The target is an L,D-TPase catalytic domain-containing protein.

Target sequence: MTKYVNDNKIKSPTSFLLTTDLKAKQTYVFEDNKGTWKELYRWPSTIGAPVTPTITGTFHISGRKPSFGTDRYQVKHATRIKDGYYYHSVLYDPSGVRIIDDRLGEALSHGCIRLAPEHAKWIYDNILDGTTVLIH

Starting minibinder: GGSDSEDDEELAKEFAAEISALVKELDGDIAKKLKKFVKAVKKSYKSKKALKKVEKTFQDIYKEYFKKEDAHDDEVFEEIFDLTIELFEKFLR

The two are predicted to dock like this:
């Protein structure tokens, strides 16, 4: 991933670049270091199931929700990629107290990208709107 | 007990019944699309072609739903998506 983003001179209007590799089921955080993208983090990720696929392409972060869900579950620290597609936490019970599905590295979501709670929170807290997201 | 076509037919009927009950809470054009989807689900066990029709019918609904940034606010659709994923996990091997 690091070679790809630097060779292709991927641009982001902020100091960060997010990528998600759908085959590897990994999300990367890159930080600008004097014009070169340096890998800061690499996180296992759950992505959309085959019939509910995660979108591919280049996008820009646009808003966030502290949580969302139904009467069956809640997710936390949702950061919007495009349309209804978000980075967010693993699944909690409806009250948001207990984790009920912590599977990562799998293709089983409705299309959003699930991350460990601390990783979803990191994006939510640190990634500004406009930041480039590359998903392939 | 056997894990053959009789089990698959009953499972498809159970998925269709659960989804049909959820669709009754909806109206308008989306309910019409979902009723067609339910009919396809009832037949999903019969062949790969039948399951592919389920996928095609579902993708039209799925794409329309996810164009909204607030797509996750509808409990009925979220439950329909969970059931649909489970259906494909059972029949797609």

Nothing here has been measured: all structures and effects on binding are a model's predictions.

## Trial 1

What do the binder replacements E69A, E78S and D82L do? They score below the starting design, which remains the template, the best design so far. In the binder's loop, Ala69 loses the salt bridge to target Arg80. On helix 4, Ser78 gives up hydrogen bonds to target Tyr73 and His110, while Leu82 trades polar links to target Arg72 and His110 for packing. New salt bridges elsewhere apparently cannot compensate.

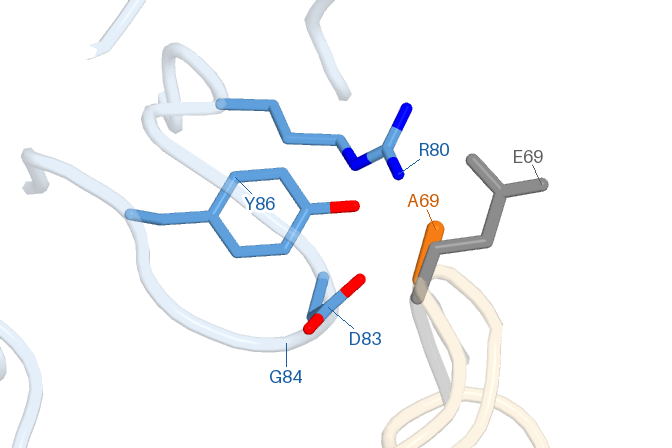
E69A near target Arg80 and Tyr86, with the old side chain gray, the new one orange and target residues blue. Only one of the repeated predictions is pictured each time, with dashes for its possible hydrogen bonds; some don't hold up in repeat predictions, and the text doesn't count them.

## Trial 2

How do F66L, A71N and H72I fare? The calculation strongly disfavors them. In the template, Phe66 on helix 3 rests against target Gly84, Tyr85 and His110, and Ala71 grazes target Gly84. Binder His72, in the loop, lies against target Phe68, Tyr86 and Cys112 and hydrogen-bonds to the Gly84 backbone, which an isoleucine side chain cannot do. The variant cannot be placed reliably, so the cause is uncertain.

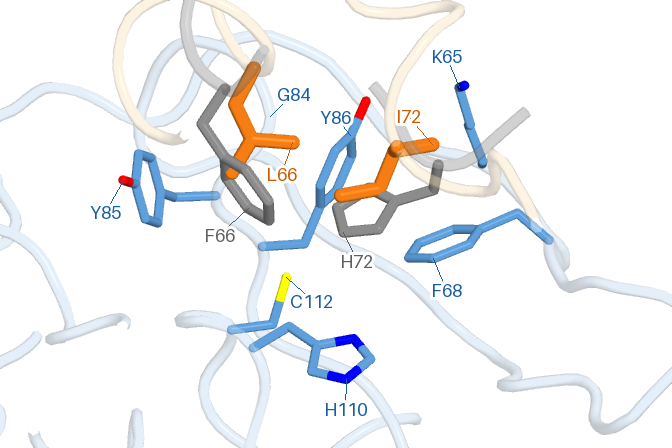
H72I and F66L among target Phe68, Gly84, Tyr85 and Tyr86.

## Trial 3

What follows from D8S, E55I and F66M? They are predicted to be advantageous and enter the template. Ile55 on helix 3 gains a plausibly helpful hydrophobic contact with target Val51. Met66 keeps its hold on target Gly84 and Tyr85 but leaves His110, and Ser8 has no lasting contact. Binder Gln59 shifts its hydrogen bond from the backbone of target Val51 to that of Pro50.

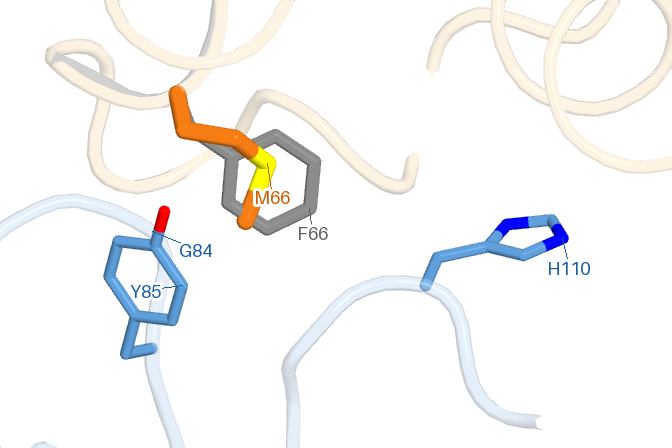
F66M beside target Gly84, Tyr85 and His110.

## Trial 4

Where do Q59E, E75R and D82E leave the design? It scores below the template. Arg75 on helix 4 turns a like-charge encounter with target Asp71 into a salt bridge, and Glu82 still bonds to target His110. However, Glu59 loses the bond to target Pro50, and binder Ile55 and Ile85 leave target Val51. These losses may outweigh the charge pairing.

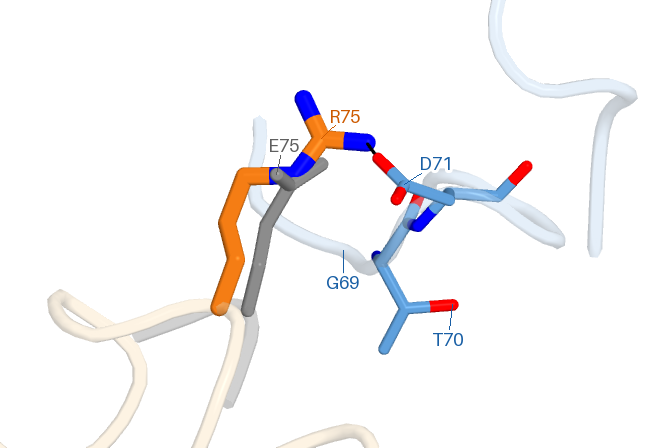
E75R near target Thr70 and Asp71, with the old binder laid onto the new pose.

## Trial 5

What is the effect of A12I and Y62H? The pair is favored by the calculation and carried forward. His62 on helix 3 still fits against target Thr52, Pro53 and Tyr85 and bonds to the target His110 backbone, but loses tyrosine's other hydrogen bonds. Binder His72 regains contact with target Tyr86, while Ile12 stays outside the interface. The contacts do not clearly explain the gain.

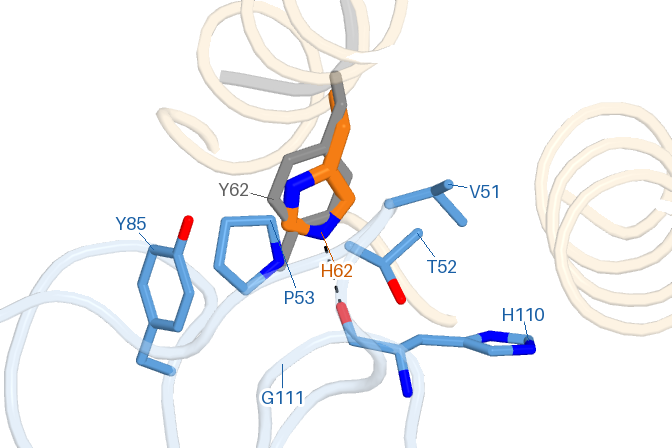
Y62H among target Thr52, Pro53, Tyr85 and His110.

## Trial 6

How do Q59K and D82N compare with the template? They score about level with it and are not kept. Lys59 retains contact with target Val51 but loses the bond to Pro50. Neutral Asn82 keeps the hydrogen bond to target His110 without the salt bridge to Arg72, suggesting that this charge is dispensable.

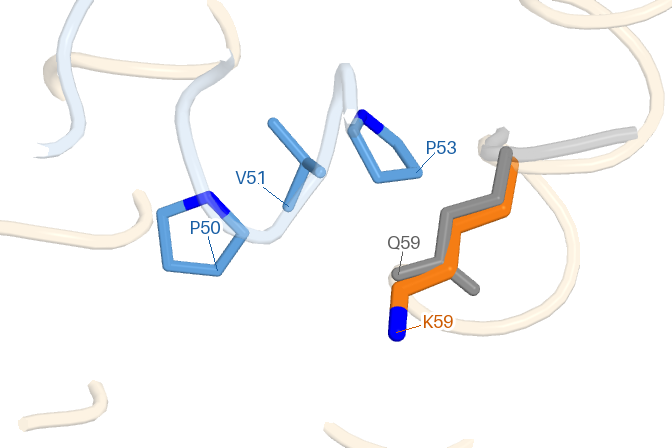
Q59K beside target Pro50, Val51 and Pro53.

## Trial 7

What happens with K67R and L92I? Predicted binding hardly changes, and the template stands. Binder residue 67 only brushes target Asp83 with either basic side chain, and residue 92 loses a marginal contact with target Pro50. Both positions appear peripheral.

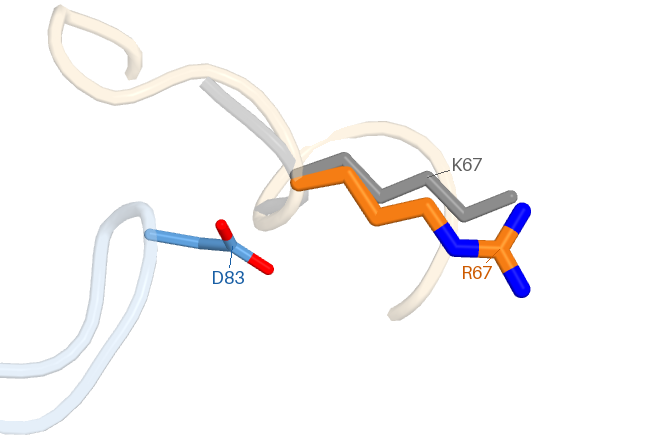
K67R near target Asp83.

## Trial 8

How does the design respond to H62N, F81H and I85Y? It scores far below the template. The shorter Asn62 keeps target Thr52 but loses Pro53, Tyr85 and the bond to His110. On helix 4, His81 retains phenylalanine's partners with a more polar ring, and the bulkier Tyr85 loses target Thr52. Poorer packing in this region is a plausible cause.

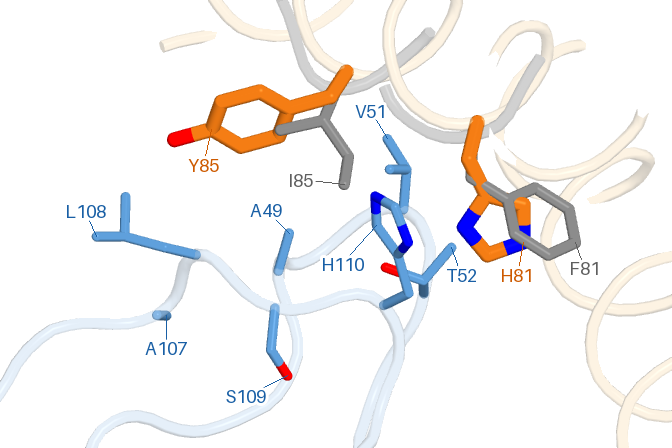
I85Y and F81H near target Ala49, Val51, Thr52 and His110.

## Trial 9

What comes of H62L and K68M? They are predicted to be damaging. Like asparagine, Leu62 retains only target Thr52, and Met68 in the loop loses the backbone hydrogen bond to target Gly84. Binder position 62 may need a ring that both fills space and hydrogen-bonds, although neither trial isolates it.

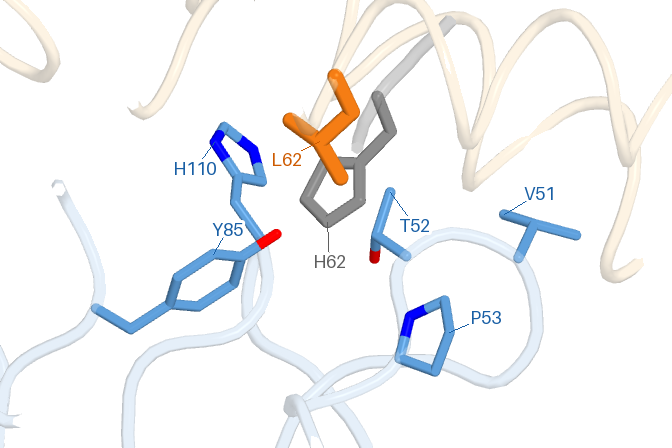
H62L among target Thr52, Pro53, Tyr85 and His110.

## Trial 10

How do I55K, M66L and F88W perform? They are predicted to be tolerated, without displacing the template. Lys55 lies against target Pro50 and Val51, presumably through its hydrocarbon stem, and Trp88 keeps target Val51. Leu66 preserves methionine's contacts, so leucine alone is unlikely to explain trial 2.

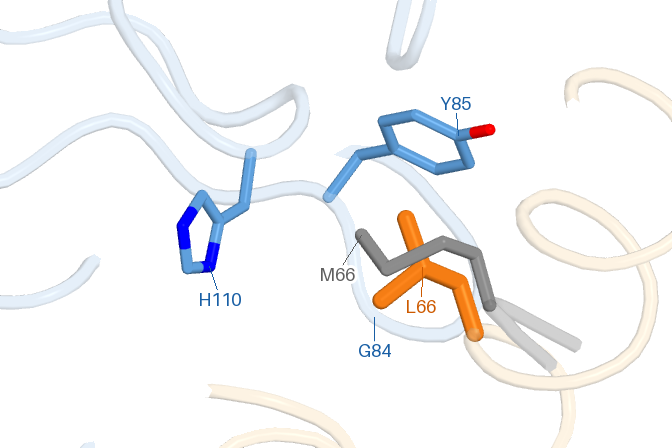
M66L beside target Gly84, Tyr85 and His110.

## Trial 11

What do F58L, D73L and E78K bring? The calculation disfavors them. Lys78 keeps a hydrogen bond to target Tyr73 but loses the one to His110, which may prefer an acceptor. The smaller Leu58 on helix 3 scarcely reaches target Val51, and binder residue 73 remains marginal. Binder His72 also loses its links to target Gly84 and Cys112.

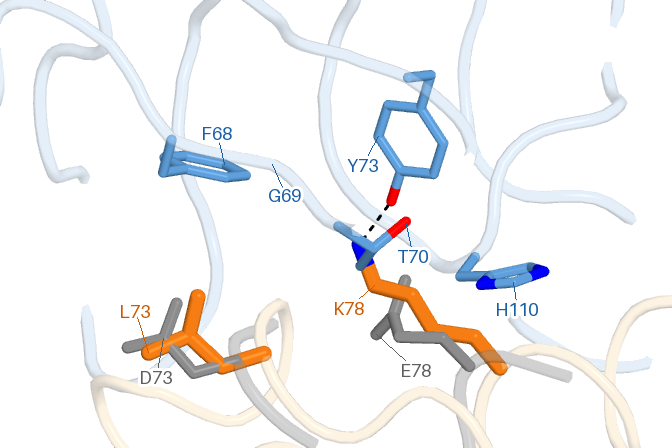
E78K and D73L near target Gly69, Tyr73 and His110.

## Trial 12

Where do H62Y, M66H and H72G land? They score far below the template. Tyr62 recovers its earlier hydrogen bonds, and His66 adds bonds to the backbone of target Gly84 and His110. But Gly72, lacking a side chain, gives up the packing against target Phe68, Tyr86 and Cys112. Vacating that site probably costs more than the extra bonds return.

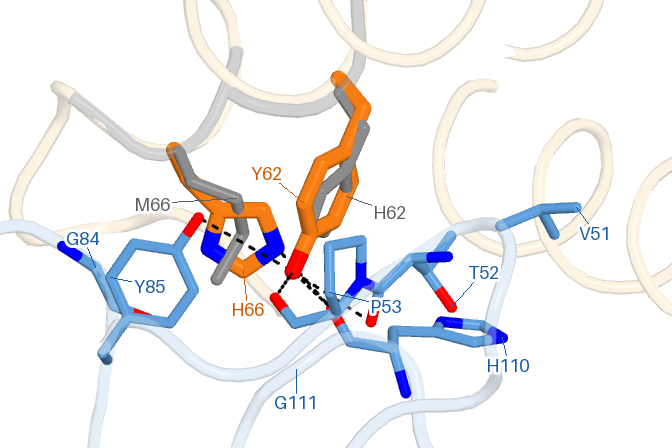
H62Y and M66H among target Thr52, Gly84, Tyr85 and His110.

## Trial 13

What results from M66L, E79T and F81Y? The set is predicted to be severely damaging. All three keep their contacts, which therefore offer little explanation. Elsewhere, the binder's loop loses backbone bonds to target Gly84 and Tyr86 and contact with Cys112. Since Leu66 is tolerated in trial 10 and residue 79 is marginal, the added hydroxyl of Tyr81 is a reasonable suspect.

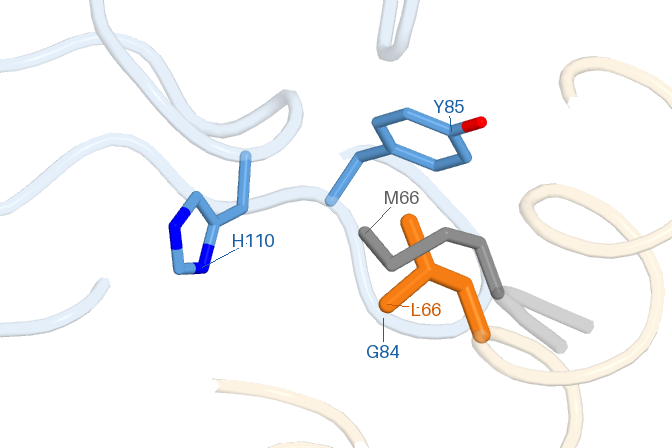
M66L with target Gly84, Tyr85 and His110.

## Trial 14

How do H72E, E75D and F81L fare? They score on a par with the template, which stays. Glu72 still lies against target Phe68 and Tyr86, adding a hydrogen bond to the latter and a salt bridge to target Lys65. These may offset the loop's lost backbone bonds. Asp75 remains near the like charge of target Asp71, and Leu81 keeps target Thr52 and His110.

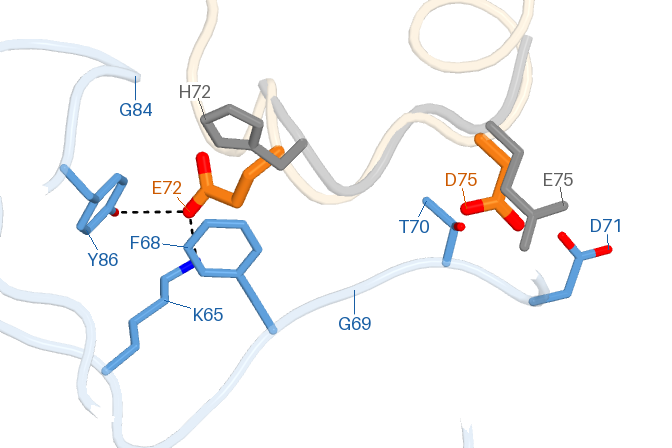
H72E and E75D near target Lys65, Phe68, Asp71 and Tyr86.

## Trial 15

What about Q59K with H72E? The calculation is indifferent, and neither is kept. Glu72 again pairs with target Lys65 while the loop loses backbone bonds to target Gly84 and Tyr86, suggesting an even trade. Lys59 touches target Val51 and Pro53 without bonding to Pro50.

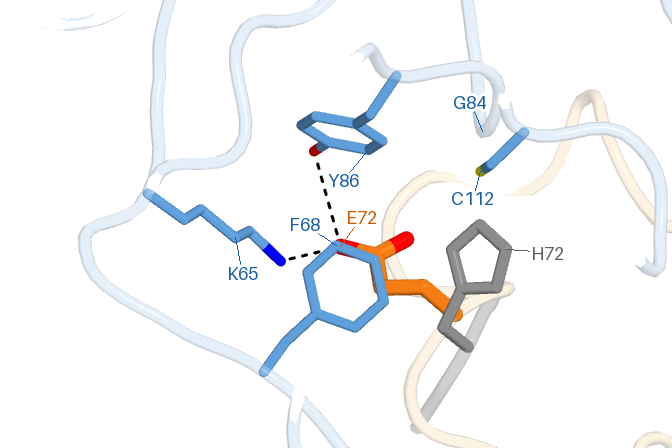
H72E among target Lys65, Phe68 and Tyr86.

## Trial 16

What do M66N and D73R do? They are predicted to be tolerated, leaving the template unchanged. Asn66 keeps the backbone bond to target Gly84 and contact with Tyr85, so a hydrophobic side chain seems optional here. Arg73 only skims target Gly69 and Thr70.

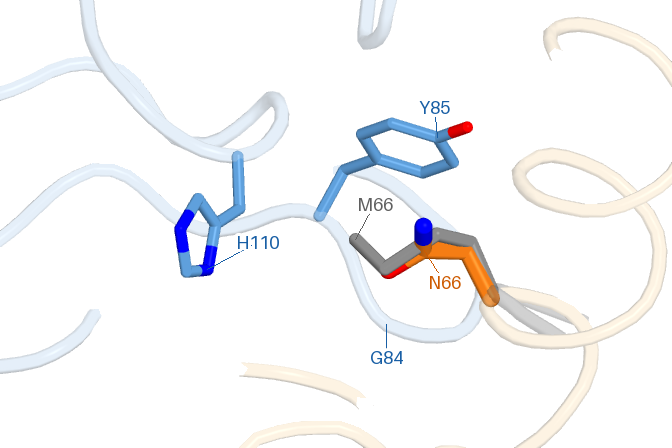
M66N beside target Gly84 and Tyr85.

## Trial 17

How do E75N, E78D and F88Y compare with the template? They score above it and are carried forward. Neutral Asn75 hydrogen-bonds to target Asp71 without charge repulsion. The shorter Asp78 keeps its bonds to target Tyr73 and His110 and adds a salt bridge to Arg72. Tyr88 reaches target Pro50 as well as Val51. Better charge matching probably helps, but no replacement is tested alone.

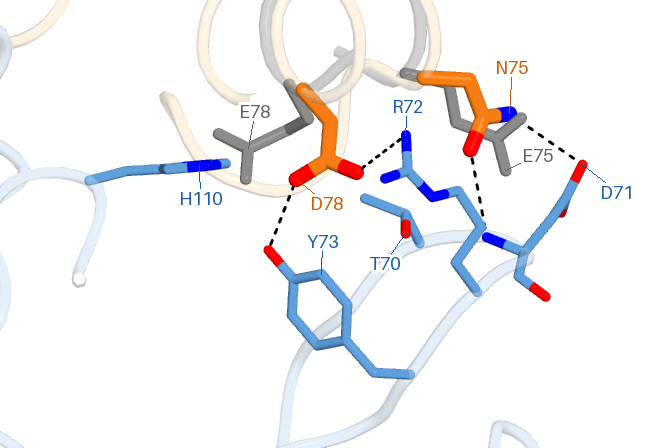
E78D and E75N near target Asp71, Arg72, Tyr73 and His110.

## Trial 18

What follows from D74Y and F81L? The pair is disfavored by the calculation. Tyr74 in the loop finds no lasting partner, while Leu81 keeps target Thr52 and His110. Binder Lys68 and Asp73 lose their bonds to target Gly84 and Gly69. Given the neutral result with Leu81 in trial 14, a disturbed loop may be responsible.

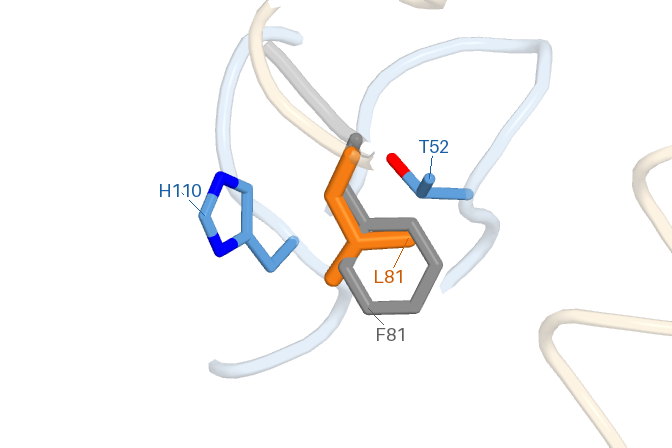
F81L beside target Thr52 and His110.

## Trial 19

What is the effect of E18K, F58I and F77L? They score about the same as the template and are not adopted. Ile58 preserves the hydrophobic contact with target Val51, and binder residues 18 and 77 have no persistent target contact before or after.

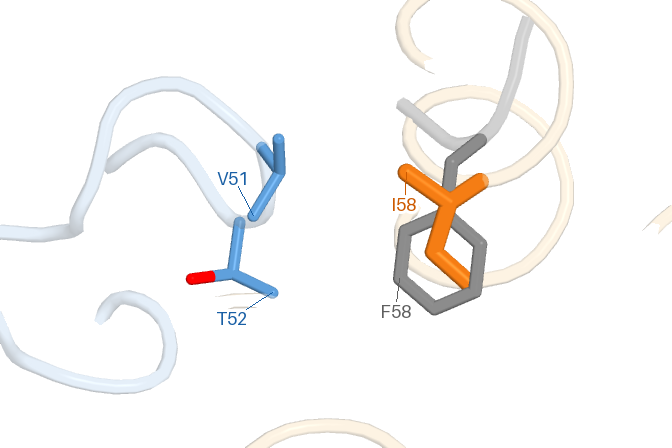
F58I near target Val51 and Thr52.

## The resulting design

The best design comes from trial 17 and scores far above the start, with a confidently predicted interface. It carries D8S, A12I, E55I, Y62H, F66M, E75N, E78D and F88Y.

Final sequence: GGSDSEDSEELIKEFAAEISALVKELDGDIAKKLKKFVKAVKKSYKSKKALKKVIKTFQDIHKEYMKKEDAHDDNVFDEIFDLTIELYEKFLR

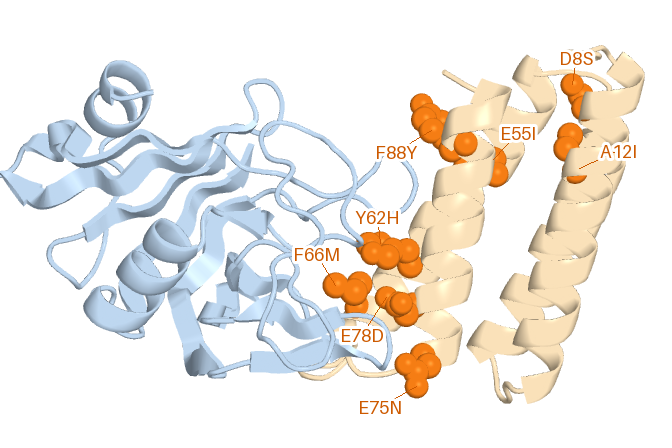
The whole final complex, with the target pale blue, the binder pale orange and side chains that differ from the start as orange spheres.

## What the target wants

Because the replacements come in groups, preferences at single positions are inferences. The predictions favor covering target Val51 and its neighbors with nonpolar surface from binder positions 55, 58, 85 and 88. At binder position 62 they favor histidine, which combines ring packing with a bond to the target His110 backbone. At 81 they favor phenylalanine, with leucine giving mixed results. Binder position 66 accepts methionine, leucine or asparagine, each keeping the backbone bond to target Gly84.

At binder position 72, the predictions favor a side chain that both packs and hydrogen-bonds near target Phe68 and Tyr86, either histidine or glutamate. On helix 4, they favor neutral Asn75 opposite target Asp71, acidic Asp78 among target Arg72, Tyr73 and His110, and a hydrogen-bond partner for that histidine at 82.

The calculation disfavors designs with asparagine or leucine at binder position 62, glycine or isoleucine at 72, serine or lysine at 78, or a polar ring at 81. Added hydrogen bonds or salt bridges do not reliably make up for lost packing.